# Designing a minibinder for a PhoU domain protein

The target is a PhoU domain protein from Candidatus Prometheoarchaeum syntrophicum.

Target sequence: MKKLMKKEKGNSLRYLFYENAELLNQAFQTMCEAVNAYCQNNIKEARKKAEETIAIEKKQDRSREVIIERIFSKETMVFTRPDRLKIIERMDKIVDETEIVVRKLLQFNPTPPAELVEGLGKMAENIGKIGIDLKKLIKVILVDFSEGPLYIKNVNDFRREVREIHWILLTKIFELKLEPLEFNYFQNLIKAVSKVADKSEEFADEINGMLCKYAL

Starting binder: MKKKASELTREDLRILLFRYTAHQFAGGEDLSEEARAEDELFAEAARQRFGDEPPAEAVRRYLRQ

Folding the sequences together gives this model.
């Protein structure tokens, strides 16, 4: 039996999950860049980054299909198959939320009120950090479950920051004299951006439950 | 790890359980030579102590006591 002693053999399941996790992080980054560009009134750049986010979602969905086929093509690991499938399905759902943000961002292009710009930027900053730590979380749990809790904690902490900013901004939009279409746009945008963080925390919590189930 | 299966402590088993489970979660393939050796050591230790049941389940039950 010939085995690769030092290097990965290309399309291993671990490699496929790493590739998918990289796409997830890229979707977070381009979504955050789209939000930031919009906040600077750079609609051309916001549209470019939104298109990149949508393209990454398509790549990530194709990667998910390959991972699912690989999971079902192997008879070993039957006991962990449901959890592996759950992980890849949840990663897909989170990336879907990033696409929703950028589509809502571009539905109507009102000038962002100065009062919302800093908060939206801080939400994007924390969500960008969530994307980085979700990628790290996926990568480490495929090697050693004991390394997961650090990144789970970080995701939860960054999501807590996003949640606090979300409520501040929602209160602020009631204080502004916005036309109804602008009010609806910003309320929906703020909620959609926050939902990316919410889904990320839900995923991190599910992984935490898996770690407890398998490790103690 | 340089220990024999019979020499693994409770803490050694906990560490190896976490790695073994992650490796199995990742598909059980494309493992480094070191990781494979660790998994084989873990499975042997579980077999010696707990018999012919799935290694991770046996050790997990033991560690919960």
């Amino acid at each position: 039996m010939k085995k690769l002693m030092k290097k990965e053999k290309g399309n291993s399941l671990r490699y496929l999950f790493y590739e998918n996790a990289e796409l997830l992080n890229q979707a977070f980054q381009t979504m955050c860049e789209a939000v930031n560009a919009y906040c600077q009134n750079n609609i051309k750049e916001a549209r470019k980054k939104a298109e990149e986010t949508i393209a990454i979602e398509k790549k990530q969905d194709r990667s998910r299909e390959v991972i699912i086929e690989r999971i079902f093509s192997k008879e070993t690991m039957v006991f962990t198959r449901p959890d592996r499938l759950k992980i890849i399905e949840r990663m897909d759902k989170i990336v879907d939320e990033t696409e929703i943000v950028v589509r809502k961002l571009l539905q109507f292009n009102p000038t962002p009120p100065a009062e919302l710009v800093e908060g939206l930027g801080k939400m994007a900053e924390n969500i960008g950090k969530i994307g980085i730590d979700l990628k790290k979380l996926i990568k480490v749990i495929l090697v050693d479950f004991s390394e997961g809790p650090l990144y789970i904690k970080n995701v939860n902490d960054f999501r807590r920051e996003v949640r606090e900013i979300h409520w501040i901004l929602l209160t602020k939009i009631f204080e502004l004299k916005l036309e109804p279409l602008e009010f609806n746009y910003f309320q929906n945008l703020i909620k959609a951006v926050s939902k990316v963080a919410d889904k990320s925390e839900e995923f991190a919590d599910e992984i935490n439950g898996m770690l407890c189930k398998y490790a103690l | 790890m340089k220990k024999k299966a019979s020499e693994l402590t409770r803490e050694d088993l906990r560490i190896l359980l976490f790695r073994y489970t992650a490796h199995q979660f990742a598909g059980g393939e494309d493992l480094s030579e070191e990781a494979r050796a660790e998994d084989e050591l873990f499975a042997e230790a579980a077999r010696q102590r707990f018999g012919d049941e799935p290694p991770a389940e046996a050790v997990r039950r033991y560690l919960r006591q």

Every structure and binding outcome here comes from prediction, not measurement.

## The loop and the helix contacts

Trial 1. What happens when Q24L in binder helix 1 and D30V in the following loop replace polar side chains with hydrophobic ones?

Result: Computed binding goes down relative to the start. Q24 originally rests against target M77, while D30 hydrogen bonds to target S12 and has a backbone hydrogen bond with target R14. The variant cannot be placed reliably. Valine's side chain cannot hydrogen bond, which may matter, but either substitution could be responsible.

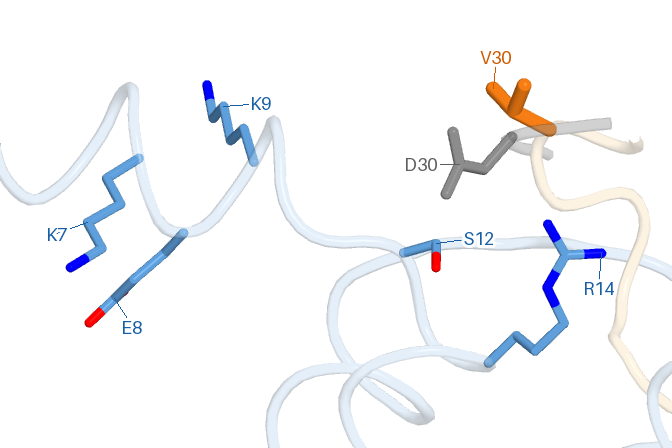
D30V near target K7, E8, K9, S12 and R14, with the old side chain gray, the new one orange and target residues blue. In every panel, a dashed line is a polar contact in that particular model; the text follows the consensus of the predictions, so the two can differ.

Trial 2. What does R60Y do in binder helix 3?

Result: It is expected to reduce affinity. R60 lies against target Y214 and hydrogen bonds to its backbone. No dependable complex emerges with tyrosine, whose rigid ring may fail to reproduce arginine's flexible reach.

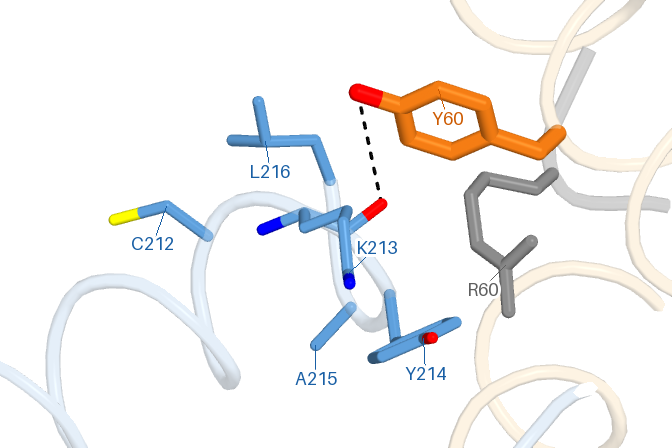
R60Y beside target C212 through L216.

Trial 3. How does the binder fare with D30E in the loop and L63I in helix 3?

Result: The pair lowers computed binding. Glutamate lengthens the acid that meets target S12, and isoleucine moves the branch in a side chain that only grazes target L216. Both changes are conservative, yet the binder's placement becomes uncertain, leaving the cause unresolved.

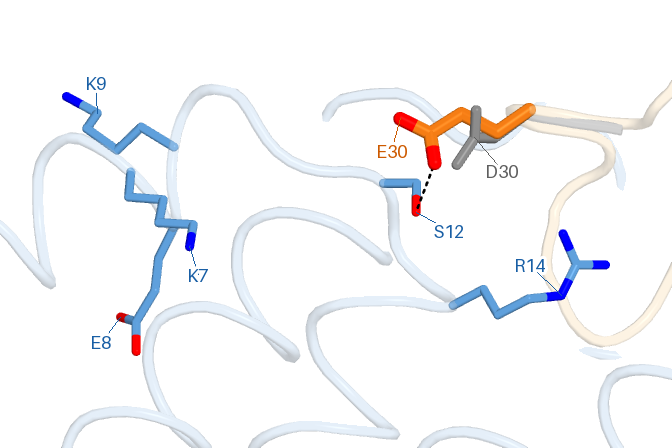
D30E with target K7, E8, K9, S12 and R14.

Trial 4. What follows from R19E in binder helix 1 together with R64A in helix 3?

Result: Computed binding goes down, so the start remains the running best. R19 forms a salt bridge with target D144, whereas R64 only brushes target K213 and L216. Repulsion between binder E19 and target D144 is plausible, but the variant has no trustworthy structure and neither substitution is isolated.

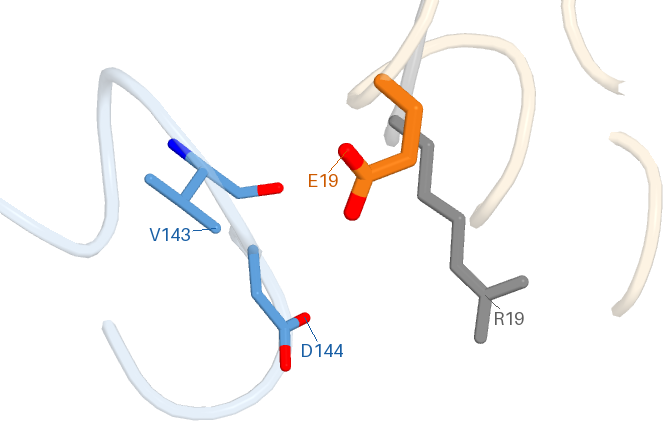
R19E opposite target V143 and D144.

## Helix 1 and the pocket around target F145

Trial 5. What is the effect of F18N, which trades a ring in binder helix 1 for a small amide?

Result: Computed binding goes up sharply, and F18N is carried forward in the running best. F18 sits against target S146 and A215. N18 keeps the A215 contact, hydrogen bonds to the backbone of target L216 and makes a backbone-to-backbone hydrogen bond with target F145. Binder L17 and R64 also settle against target L216, although D30 loses its backbone bond with target R14. A compact polar residue seems to suit this exposed target backbone.

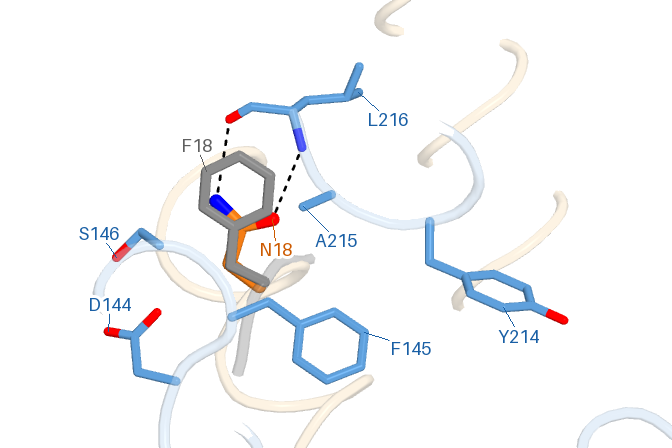
F18N among target D144, F145, S146, Y214, A215 and L216.

Trial 6. How does F25L, farther along binder helix 1, compare with the running best?

Result: A large drop in affinity is predicted. F25 fills a pocket lined by target D83, R84, I87, L142, F145 and M210. Leucine touches all of these plus target I141, and binder Q24 and D30 gain backbone hydrogen bonds. However, N18 loses its bond with target F145, and binder H23 lets go of target V143. The smaller side chain may change how the helix sits.

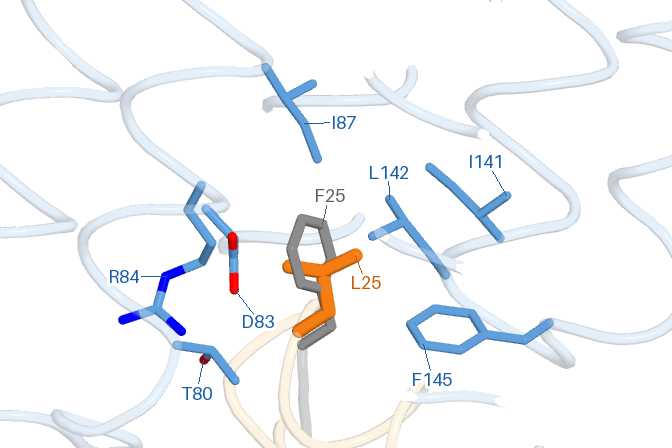
F25L amid target T80, D83, R84, I87, I141, L142 and F145.

Trial 7. What about a small hydroxyl side chain there, with F25S?

Result: Computed binding falls steeply. The prediction gives no clear arrangement for the complex. Serine is probably too small and polar to replace the ring against target I87, L142, F145 and M210.

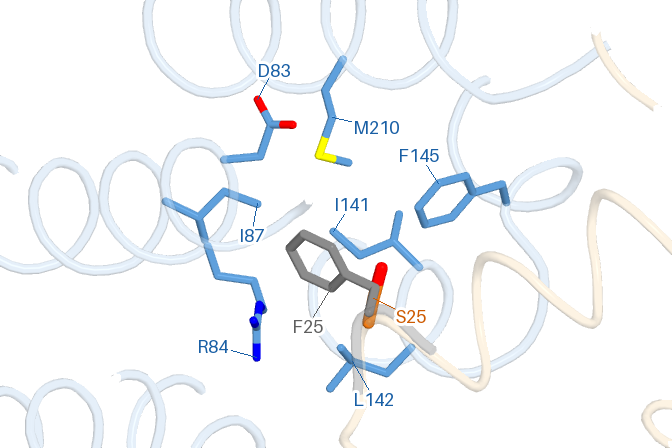
F25S laid onto the earlier design's pose, with target residues including I87, L142, F145 and M210.

Trial 8. What happens when F25E is paired with E29Y in the binder loop?

Result: Together they are expected to reduce affinity greatly. In the running best, E29 touches target S12, hydrogen bonds to the backbone of target L13 and forms salt bridges with target R70 and K74. Tyrosine removes that charge, while E25 offers an acid to a largely hydrophobic pocket. Either could explain why no credible binding mode appears.

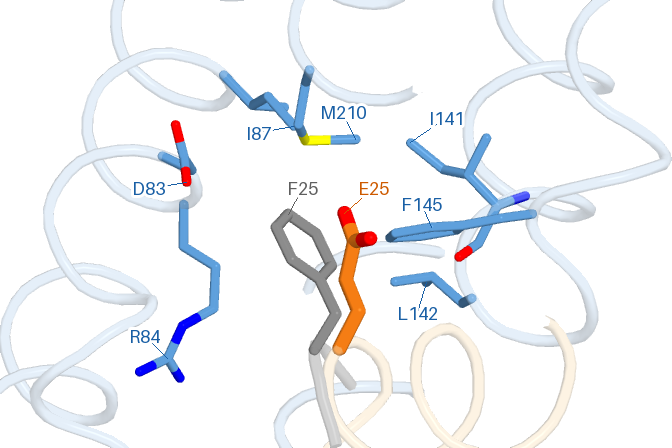
F25E overlaid on the earlier design's pose, with target residues including D83, R84, I87 and F145.

## Helix 1 and its flanking contacts

Trial 9. How do L17F in binder helix 1 and E29D in the loop affect the design?

Result: Computed binding goes down by a wide margin. F17 keeps leucine's contact with target L216 and adds A215. D29 has a backbone hydrogen bond with target R14, but loses glutamate's contacts with target S12 and L13 and its salt bridges to R70 and K74. The shorter acid may lack the reach, though L17F could contribute too.

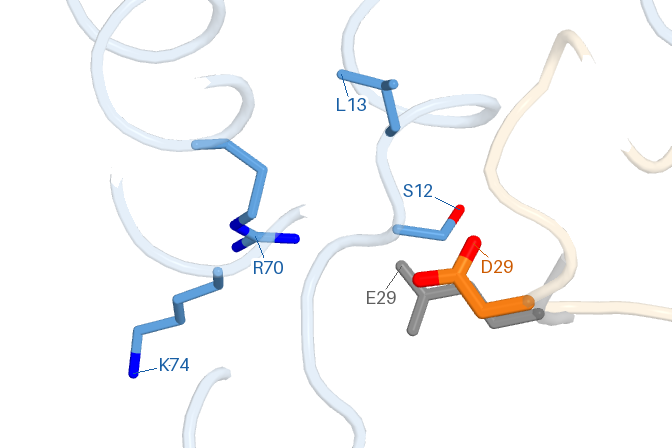
E29D with target S12, L13, R70 and K74.

Trial 10. What comes of A22G in binder helix 1 plus R60K in helix 3?

Result: Predicted affinity is much lower. A22 nestles against target L142 through F145, a surface that glycine only skims. K60 trades arginine's contacts with target Y214 for a hydrogen bond to the K213 backbone and contact with L216. Elsewhere, binder N18 loses target A215 and binder F25 loses target L142. Removing the methyl may loosen both packing and helix, but the substitutions' effects cannot be separated.

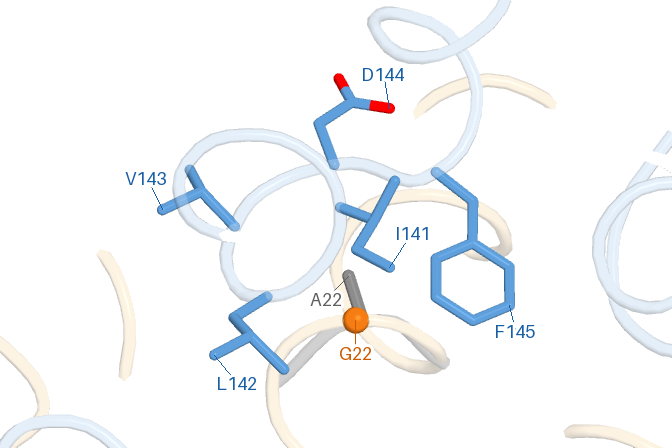
A22G facing target I141 through F145.

Trial 11. What does Q24P do within binder helix 1?

Result: It sends computed binding far down. Q24 leans on target M77, and with proline the binder finds no well-defined position. Proline lacks the backbone NH used in helical hydrogen bonding, so it may distort the turn carrying binder F25.

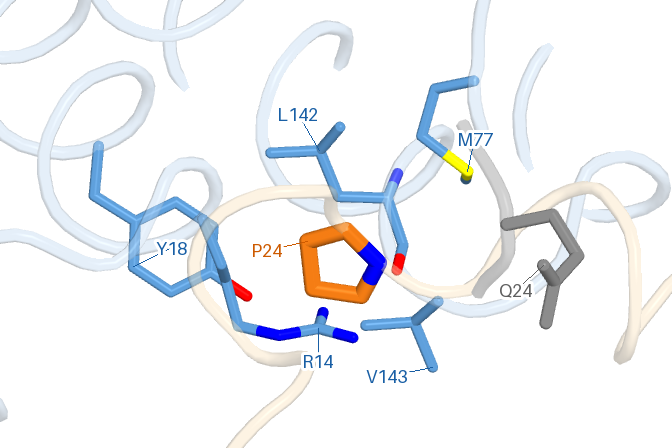
Q24P laid onto the earlier design's pose, near target R14, Y18, M77, L142 and V143.

Trial 12. How does the pocket respond to a beta-branched binder side chain, with F25I?

Result: This substitution is expected to reduce affinity substantially. I25 retains target F145 and M210, but exchanges D83, R84, I87 and L142 for T80 and Y214. As with leucine, new backbone bonds appear elsewhere while binder N18 and H23 lose their bonds to target F145 and V143, respectively. Hydrophobicity alone appears insufficient without the ring's size and shape.

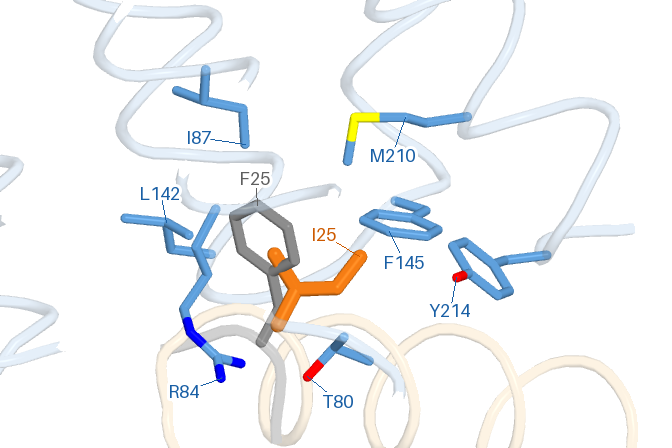
F25I among target T80, R84, I87, L142, F145, M210 and Y214.

Trial 13. What if A22F and R60W add aromatic rings to binder helices 1 and 3?

Result: Computed binding drops heavily. The new contacts cannot be modelled with confidence. Phenylalanine may crowd the space alanine occupies against target L142 through F145, and tryptophan may forfeit arginine's bond to the target Y214 backbone.

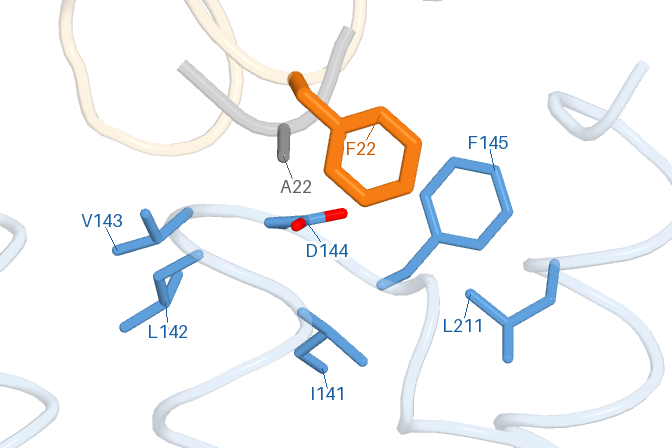
A22F beside target I141 through F145 and L211.

Trial 14. How does a long, charged side chain fare in binder helix 1, with N18R?

Result: Expected affinity declines sharply. The variant has no convincing fit to compare with asparagine's hydrogen bonds to target F145 and L216. Both arginine and phenylalanine do far worse than asparagine, suggesting that this site favors compactness as well as polarity.

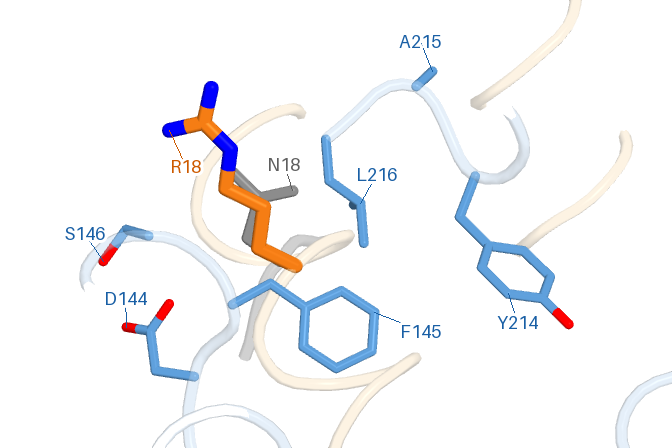
N18R with target D144, F145, S146, Y214, A215 and L216.

## The loop and the target's C-terminus

Trial 15. What does D30E do on its own in the binder loop?

Result: Computed binding goes down. Both acids touch target S12 and hydrogen bond to it, so the contacts do not explain the difference.

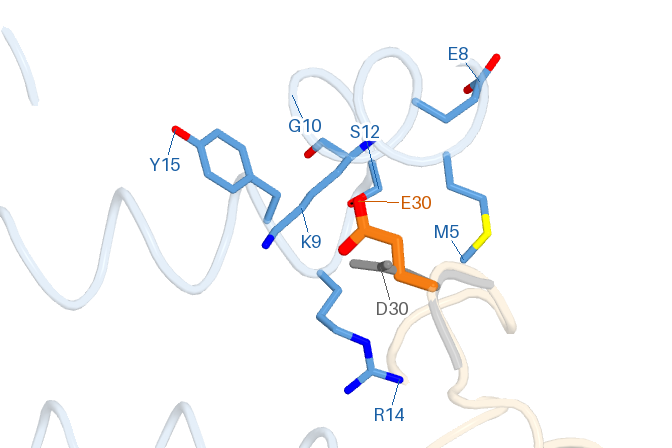
D30E near target residues including E8, K9, S12, R14 and Y15.

Trial 16. What is the outcome of E29W in the binder loop with E57L in helix 3?

Result: A large loss of affinity is predicted. E29 pairs with target R70 and K74, while E57 has only glancing contact with target F79. Losing those salt bridges is a plausible cause, but the variant's placement is unreliable and neither substitution is tested alone.

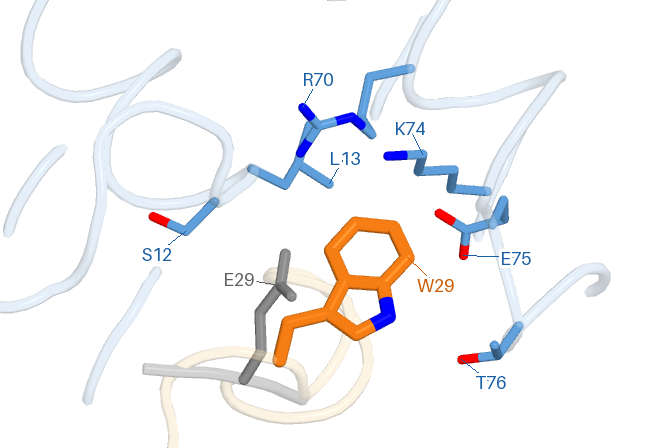
E29W with target S12, L13, R70, K74, E75 and T76.

Trial 17. How do T21A in binder helix 1 and R64Y in helix 3 change things?

Result: They are expected to enhance affinity, and both enter the running best. A21 keeps threonine's contact with target F145. Y64, like arginine, lies against target L216, but hydrogen bonds to that residue's backbone instead of those of C212 and K213. Binder N18 gains contact with target F145 and a bond to the S146 backbone, and binder L17 moves from target L216 to A215. Binder R14 loses target L216, and binder H23 loses its bond to target V143. A closer fit around N18 may outweigh these losses, though neither substitution can be credited alone.

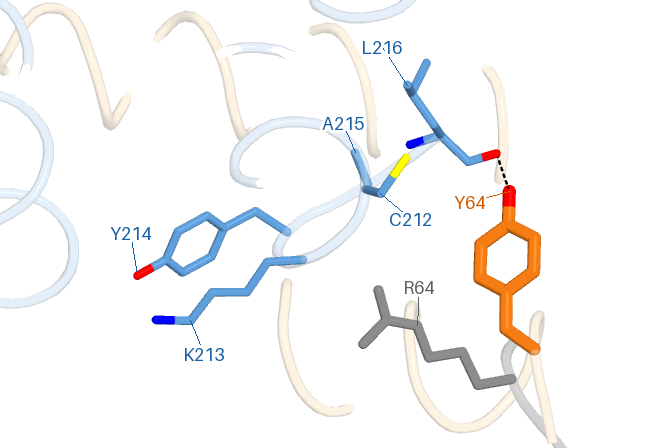
R64Y alongside target C212 through L216.

## The whole interface

The overall best design carries F18N, T21A and R64Y. Its interface is confidently predicted, and its computed binding is far above that of the start.

Final binder: MKKKASELTREDLRILLNRYAAHQFAGGEDLSEEARAEDELFAEAARQRFGDEPPAEAVRRYLYQ

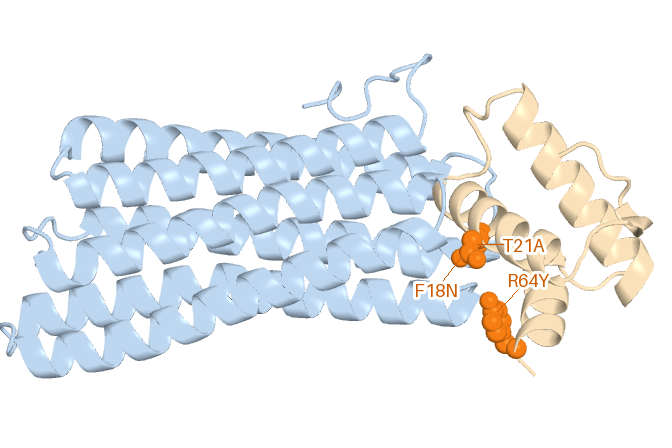
The final complex, with the target pale blue, the binder pale orange and side chains that differ from the start as orange spheres.

The predictions favor an interface built around binder helix 1. The clearest preferences are for phenylalanine at 25, filling the pocket by target I87, L142, F145 and M210, and compact, polar asparagine at 18, bonding to target backbone. Paired substitutions suggest, less firmly, small alanines at 21 and 22 and a positive charge at 19 facing target D144.

In the binder loop, the predictions favor glutamate at 29, long enough to reach target R70, and aspartate at 30 beside target S12. In helix 3, R60 and Y64 supply hydrogen bonds to the target's C-terminal backbone. The evidence at 29 and 64 also comes only from pairs.

For computed binding, the changes to avoid are aliphatic or polar replacements at binder position 25, bulky residues at 18, proline at 24 and aromatic rings at 60. More tentatively, the predictions disfavor glycine or a large ring at 22, charge reversal at 19, and shortening or removing the acid at 29.